How can a small helical protein hold on to a surface where oily side chains lie among acids and bases? Covering nonpolar groups is favorable, but taking water away from a charge is costly unless a partner replaces it. That is the problem this site on a bacterial DNA starvation/stationary phase protection protein poses for a 72-residue minibinder. Every structure and binding verdict here comes from computation rather than experiment.

The target sequence is MAKQNTTREAVAGKLARALADSYALYMKTHGFHWNVVGPDFQPLHEEFEKQYRELWEAVDEIAERIRALGVFAPGSFADLLELTSISEERGVPVPEEMLRQLVADHEKTLASLREARKTAEAAGDDATVNLMDDRLTVHEKTAWMLRSLLERPAGDGHVAKSVRDQLQAGGGNRPRRAVG

The starting binder is MSEESRERIRRIRSLEVDVEESRAELARAEAAGGSREAKRAANHAGVETEYLERYLKILKSRLSRLLRREAQ

Folding the sequences together gives this model.
């Protein structure tokens, strides 16, 4: 009884980190959808929307799995920010830098999902393993697409250094078929 | 038409073949049905097909913009 509760808490702890990464990634992708500028505006605007909508559904699935293990899910900005490995972007990067950051952030999310999967597998928690496999598939393909959209970068990588400062100052190189 | 435009067209044509292959693989996986392994294969192929199609759409948008610039 107590040993099973400790095992469930270990799995839930790994899921909470994956949840926080997924939520941070959701917020970041949503913000890039709002602020993307340039000649690729329309396709990136639409693609970022598809991605954040998928993430929005995914965070609910992860949180519900935590609850199924008998643990409360983190549900505050403060708790999620403490748990995530993803760094916030407070400016408006150019599209290439948006893509580069999202690729790195998906890689960080893949790492937390793999840790949750490993812990769940060791615990015999097949439902969590299955959920993690589904999440890994989507994040791997999303990272592949984002990398494939990249061309060699130019410039400093930002359109605006800080959205908050802007408001206060007055307003003023492929997509082949994915490997495995 | 520029060399860049011709190269992008060739890449799009190659990707269209990949999309057709991915759709065929998805159809085979769905027809196999039933088992956990068959369902996981169908899910994987479905995600792959959807993402290839989305990427192809973006490449076509980029080509269309390039061709409009070259016509000016």
């Amino acid at each position: 009884m107590a040993k099973q509760n400790t095992t469930r808490e270990a799995v839930a702890g790994k899921l909470a980190r994956a949840l926080a990464d997924s939520y941070a990634l959701y917020m970041k992708t949503h913000g890039f959808h709002w602020n993307v500028v340039g000649p690729d505006f329309q396709p990136l605007h639409e693609e970022f929307e598809k991605q954040y909508r998928e993430l929005w559904e995914a965070v609910d699935e992860i949180a519900e799995r935590i609850r199924a293990l008998g643990v409360f899910a983190p549900g505050s900005f403060a708790d999620l920010l403490e748990l995530t490995s993803i760094s916030e972007e407070r400016g408006v990067p150019v599209p290439e830098e948006m893509l580069r950051q999202l690729v790195a952030d998906h890689e960080k999310t893949l790492a937390s999902l793999r840790e949750a999967r490993k812990t769940a597998e060791a615990a015999g928690d097949d439902a969590t393993v299955n959920l993690m496999d589904d999440r890994l598939t989507v994040h791997e393909k999303t990272a592949w697409m984002l990398r494939s959209l990249l061309e060699r970068p130019a410039g400093d990588g930002h359109v605006a250094k800080s959205v908050r400062d802007q408001l206060q100052a007055g307003g003023g190189n492929r997509p082949r078929r994915a490997v495995g | 038409m520029s060399e860049e435009s011709r190269e992008r067209i060739r890449r799009i044509r190659s990707l269209e073949v990949d999309v057709e292959e991915s759709r065929a693989e998805l159809a085979r996986a769905e027809a196999a049905g039933g088992s956990r392994e068959a369902k996981r294969a169908a899910n994987h192929a479905g995600v792959e097909t959807e993402y290839l199609e989305r990427y192809l759409k973006i490449l076509k948008s980029r080509l269309s913009r390039l061709l409009r610039r070259e016509a000016q």

The binder meets the target mainly through its second helix, from H44 to R65. Each mutant is built on and compared with the reference, the best design so far, and its replacements carry forward only if it ranks higher.

What would you expect if D18I+R54P+I58V were applied to the starting binder? Expect far weaker binding, with no reliable pose predicted. In the reference, second-helix R54 forms a salt bridge with target E47, and I58 rests against target P43, E47 and L149, while first-helix D18 only grazes the target. Proline removes the charge and tends to disrupt helices, and valine shortens a packing side chain, but the blame cannot be divided.

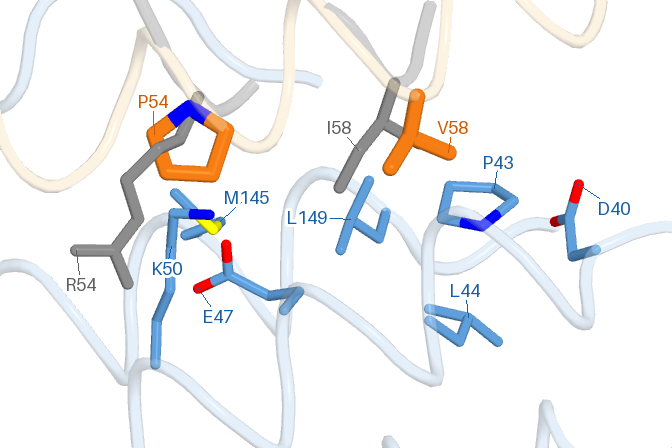
R54P and I58V are laid onto the reference pose near target P43, E47 and L149, with old side chains gray, new ones orange and target residues blue. The close-ups each come from a single predicted structure, whose polar contacts are dashed; the text goes by what most predictions agree on, which may be fewer bonds.

Stronger or weaker: which word suits N43K? Stronger, by prediction. On the second helix, asparagine hardly reaches target D134, whereas lysine lies against it and forms a salt bridge as the pose shifts. Extra length and a positive charge probably suit this acid. The mutant becomes the reference.

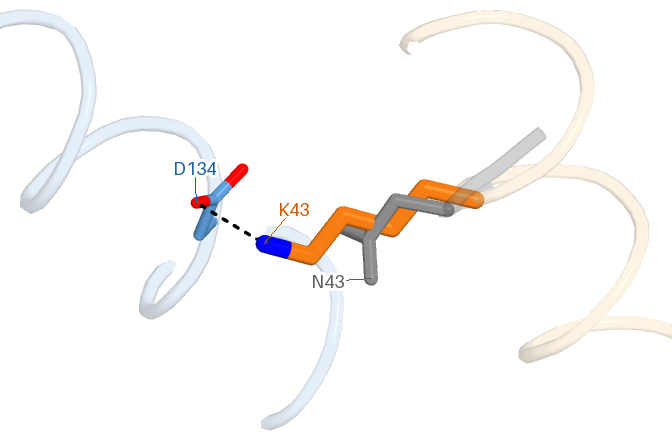
N43K is shown beside target D134.

What consequence does I58F have? Predicted binding becomes far weaker. Phenylalanine keeps target P43 and L149, gives up E47 and reaches D40 and L44. The binder shifts, and its Y55 takes over from its R54 against target M145. Both side chains are nonpolar, so the likely trouble is the ring's size or shape.

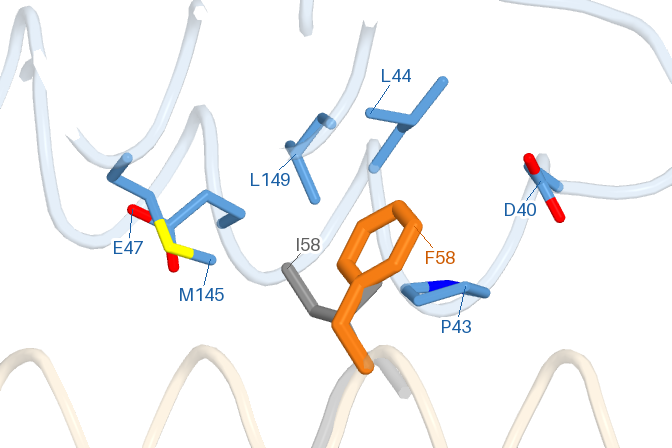
I58F is shown among target D40, P43, L44, E47 and L149.

What would you expect from Y55V? Expect weaker binding. This second-helix tyrosine spans target W144, S148 and L149; valine keeps the first two but trades L149 for M145. Elsewhere, despite some new contacts, binder R40 loses its salt bridge to target D134, and binder R54 nears the like charge of target K50. Valine probably covers this patch less well than a broad ring.

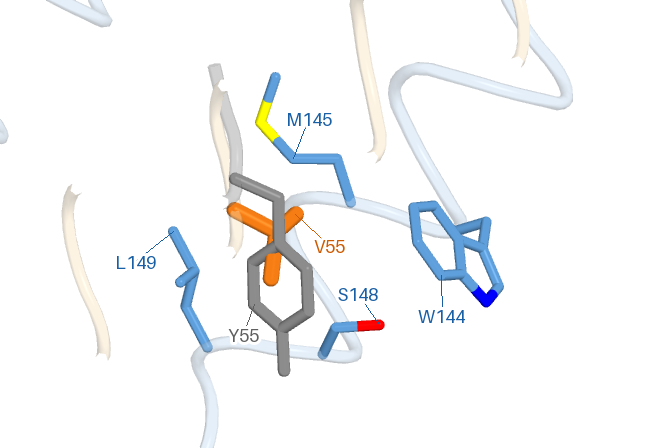
Y55V is shown with target W144, M145, S148 and L149.

Is binding stronger or weaker with Y55S? Far weaker, in the prediction, which yields no dependable placement. Serine retains a hydroxyl but lacks the ring that lies against target W144 and L149. Together with valine's milder loss, this suggests that nonpolar bulk matters here.

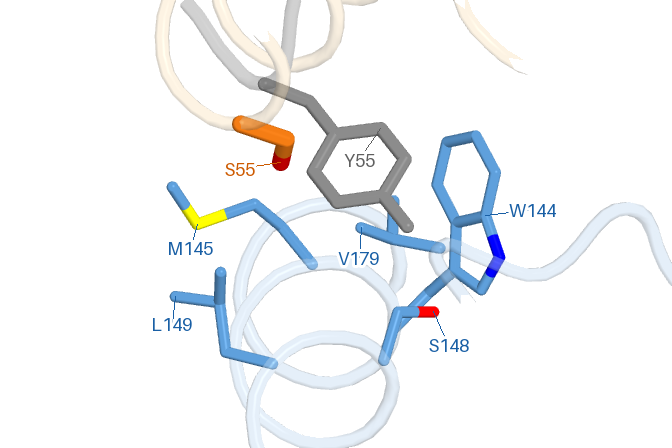
Y55S is shown near target W144, S148 and L149.

What does I58R do to binding? It is predicted to become far weaker, and the binder finds no convincing pose. Target E47 might seem a partner for arginine, but isoleucine also touches target P43 and L149, which are probably poor neighbors for a long, charged group.

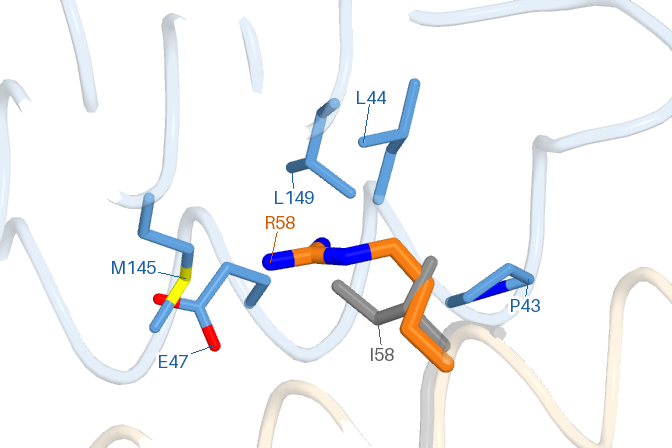
I58R is laid onto the reference pose by target P43, E47 and L149.

What should we expect of R40K+K43H+Y51H, all on the second helix? Expect far weaker binding, with the placement left uncertain. In the reference, R40 and K43 both pair with target D134, while Y51 lies against target K141, T142 and M145 and hydrogen bonds to T142. A mostly neutral histidine would give up the charge at 43 and shorten the reach at 51, though no replacement is tested alone.

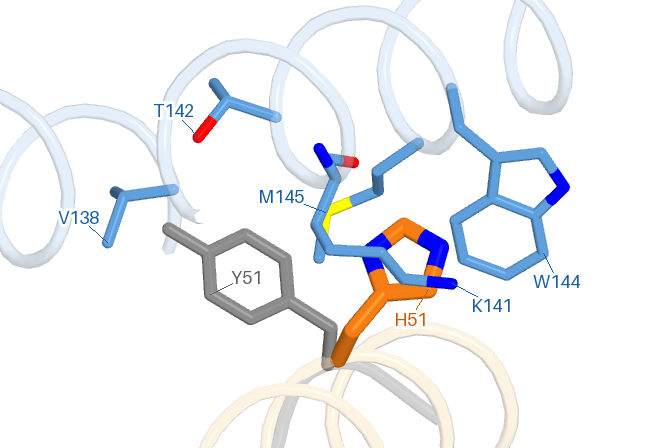
Y51H is laid onto the reference pose by target K141, T142 and M145.

Which word fits R11M+R36T+I58L, stronger or weaker? Weaker, by a large predicted margin, and with no trustworthy pose. First-helix R11 has no steady partner in the reference, and second-helix R36 only brushes target N130. Suspicion therefore falls on position 58, where leucine matches isoleucine in size but branches differently. Two positive charges also vanish, so the case is unproven.

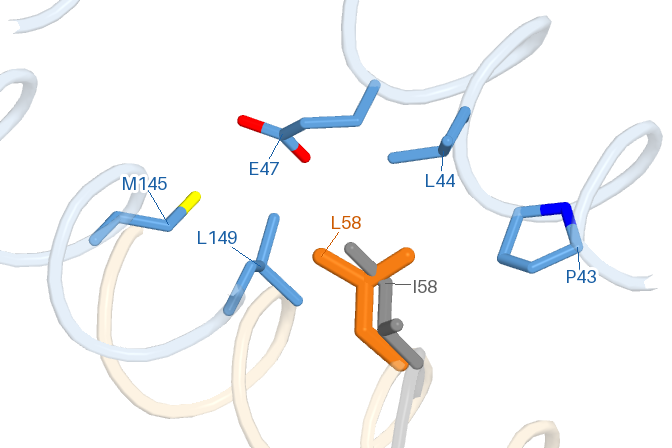
I58L is shown among target P43, E47 and L149.

What follows from R36L alone? Very little; predicted binding is about unchanged, and the reference stays. Arginine's faint touch on target N130 gives way to no lasting contact, as suits a position at the edge of the interface.

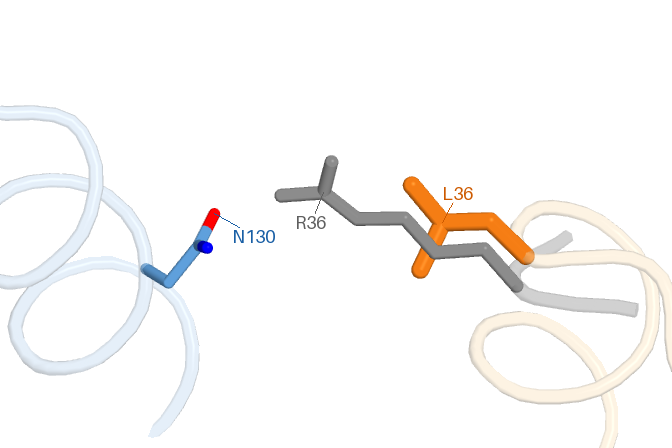
R36L is shown near target N130.

What would you expect if the binder carried Y55R+K57E+I58E? Expect far weaker binding, without a credible pose. Charges replace the two side chains that share target L149. On the same helix, K57E reverses a charge that pairs with target E46, although it might ease repulsion from target K50. Lost nonpolar packing is a plausible cause, given the single replacements at 55 and 58.

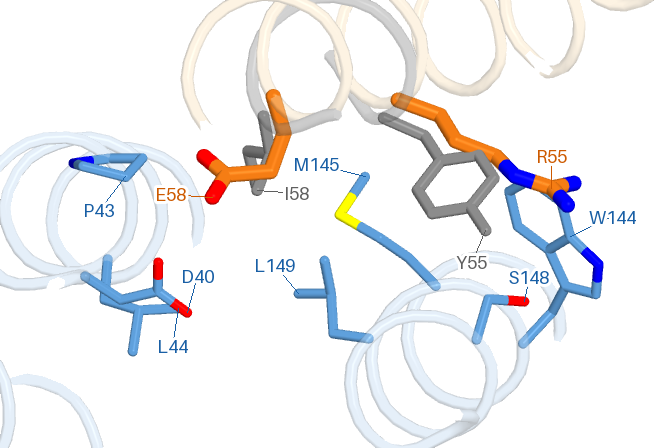
Y55R and I58E are laid onto the reference pose by target P43, W144 and L149.

Does Y51L make binding stronger or weaker? Weaker, as modelled. Leucine still touches target K141 but loses M145 and T142, including the hydrogen bond to T142. The pose shifts, and a new hydrogen bond from binder H44 to target D134 does not make up the difference. Tyrosine seems useful for combining a broad ring with a polar tip.

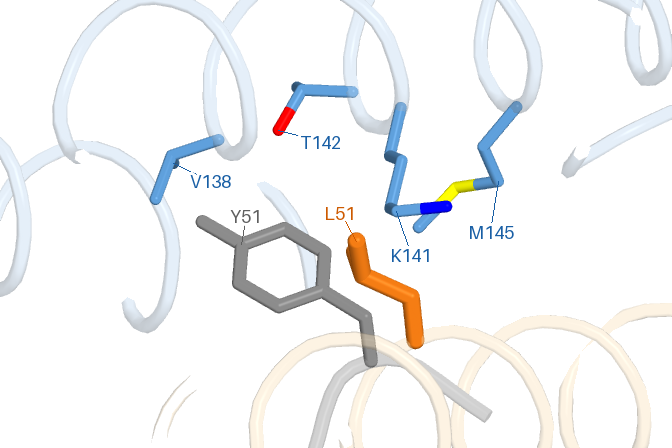
Y51L is shown with target V138, K141, T142 and M145.

What consequence does E7Q+R54K+R62K have? Computed binding becomes far weaker, and no pose can be trusted. First-helix E7 has no regular contact in the reference. On the second helix, R54 pairs with target E47, while R62 pairs with target D40 and hydrogen bonds to the backbone of target L149. Lysine preserves charge but lacks arginine's reach and flat array of hydrogen bond donors, which may matter at either position.

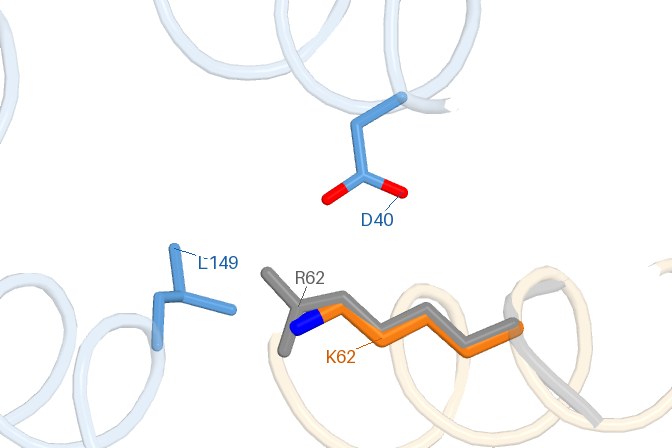
R62K is laid onto the reference pose by target D40 and L149.

What would you anticipate for R40M+R54A+I58W? Expect far weaker binding, again with no settled placement. The binder gives up the arginines that pair with target D134 and E47, and puts a still larger ring where phenylalanine fares poorly. Any of these could contribute.

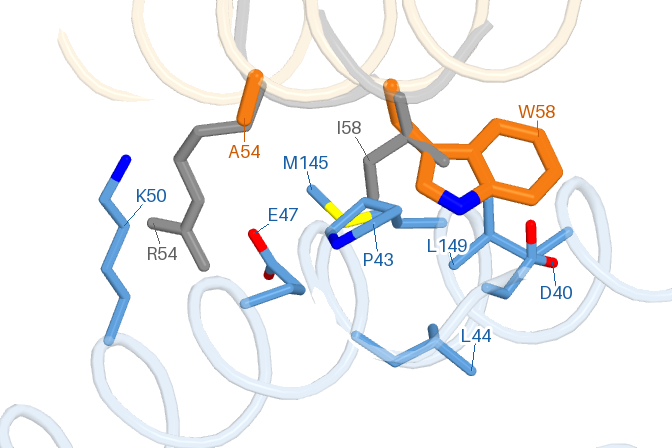
I58W and R54A are laid onto the reference pose by target P43, E47, M145 and L149.

Stronger or weaker for H44D? Stronger, the prediction says. This second-helix histidine only skims target T137 in the reference, whereas aspartate hydrogen bonds to it. The pose shifts, bringing binder R40, V47 and Y55 against target D133, V138 and M145, respectively. A short hydrogen bond acceptor may help seat the whole helix. H44D joins N43K in the reference.

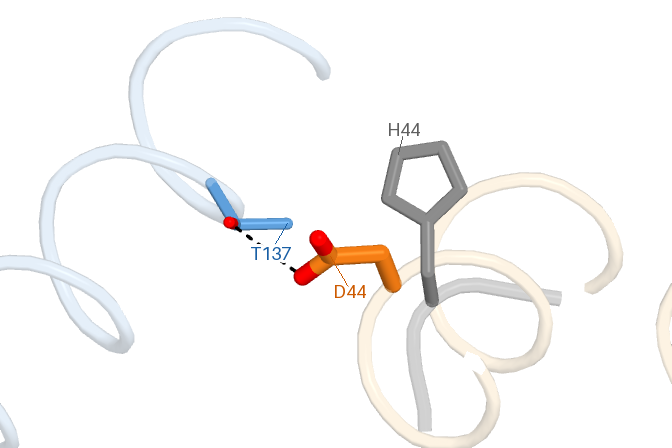
H44D is shown beside target T137.

How does R8T+R11E+R62L affect binding? Predicted binding becomes stronger. On the first helix, R8 has no steady contact in the reference, but T8 hydrogen bonds to target R152, and E11 turns R11's like-charge encounter with R152 into a salt bridge. L62 surrenders arginine's salt bridge to target D40 and its backbone hydrogen bond to target L149, resting instead against D40 and R152.

As the pose shifts, the binder also gains contacts with target P153 and A178, while its K57 loses target E46. All three replacements remove positive charge and now touch target R152, a plausible explanation, though none can claim the credit alone. All three enter the reference.

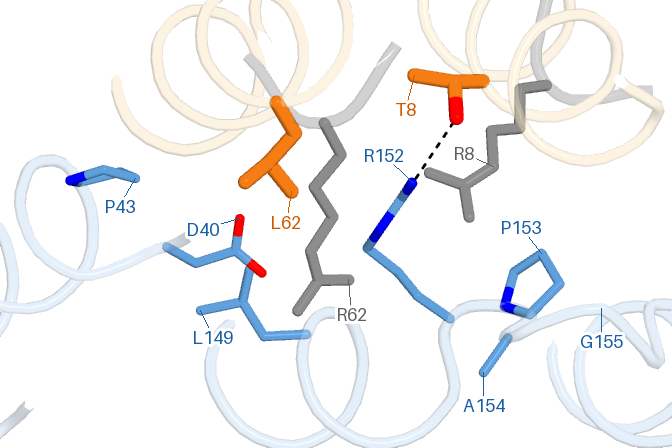
R62L and R8T are shown with target D40, L149, R152 and P153.

What would you expect from L62H? Expect weaker binding. Leucine lies against target D40 and R152, but histidine scarcely reaches R152. In the shifted pose, binder E7 leaves target P153, and binder E48 loses its salt bridge to target K141 and its packing against target A178. The more polar ring probably fits this spot less well.

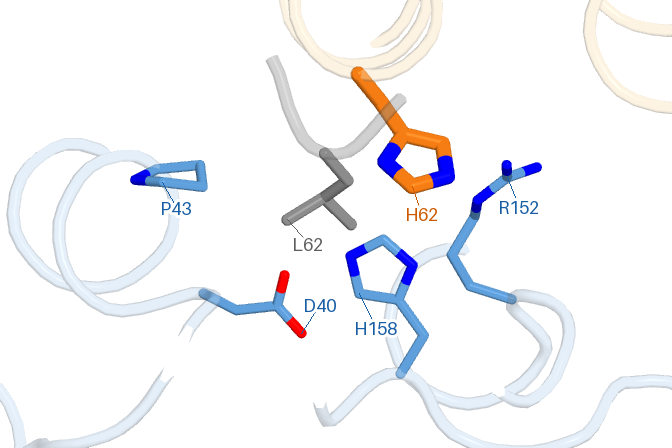
L62H is shown near target D40, P43 and R152.

The best design overall carries R8T+R11E+N43K+H44D+R62L. It is predicted to bind far better than the start, with a confidently modelled interface.

Its sequence is MSEESRETIREIRSLEVDVEESRAELARAEAAGGSREAKRAAKDAGVETEYLERYLKILKSLLSRLLRREAQ

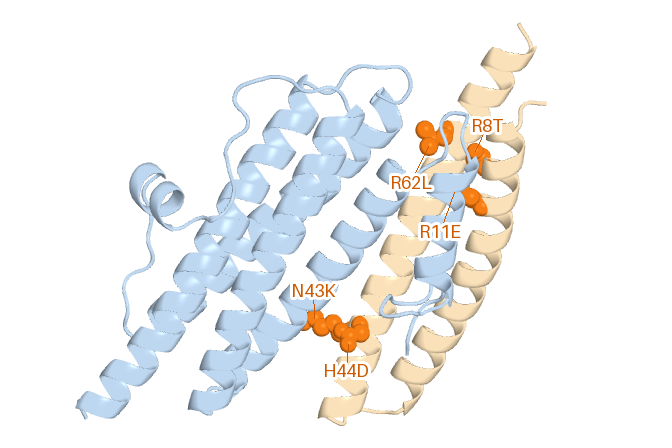
The final complex shows the target in pale blue and the binder in pale orange, with side chains that differ from the start as orange spheres.

So what does this target want from a binder? The predictions favor a helix with a closely fitted nonpolar center: tyrosine at 51 to cover target M145 and hydrogen bond to T142, tyrosine at 55 across target W144 and L149, and isoleucine at 58 against target P43 and L149.

Around that center, they favor matched polar groups: positive side chains at binder 40 and 43 for target D134, a short acceptor at 44 for target T137, and arginines at 54 and 65 for target E47 and D40. Near target R152, they favor threonine at 8, glutamate at 11 and leucine at 62 as a set. Positions 40, 54 and 65 are less certain, since none is changed alone.

The predictions argue against shrinking either tyrosine and against a ring or a charge at 58. More tentatively, they disfavor proline within the contact helix and positive charge gathered around target R152.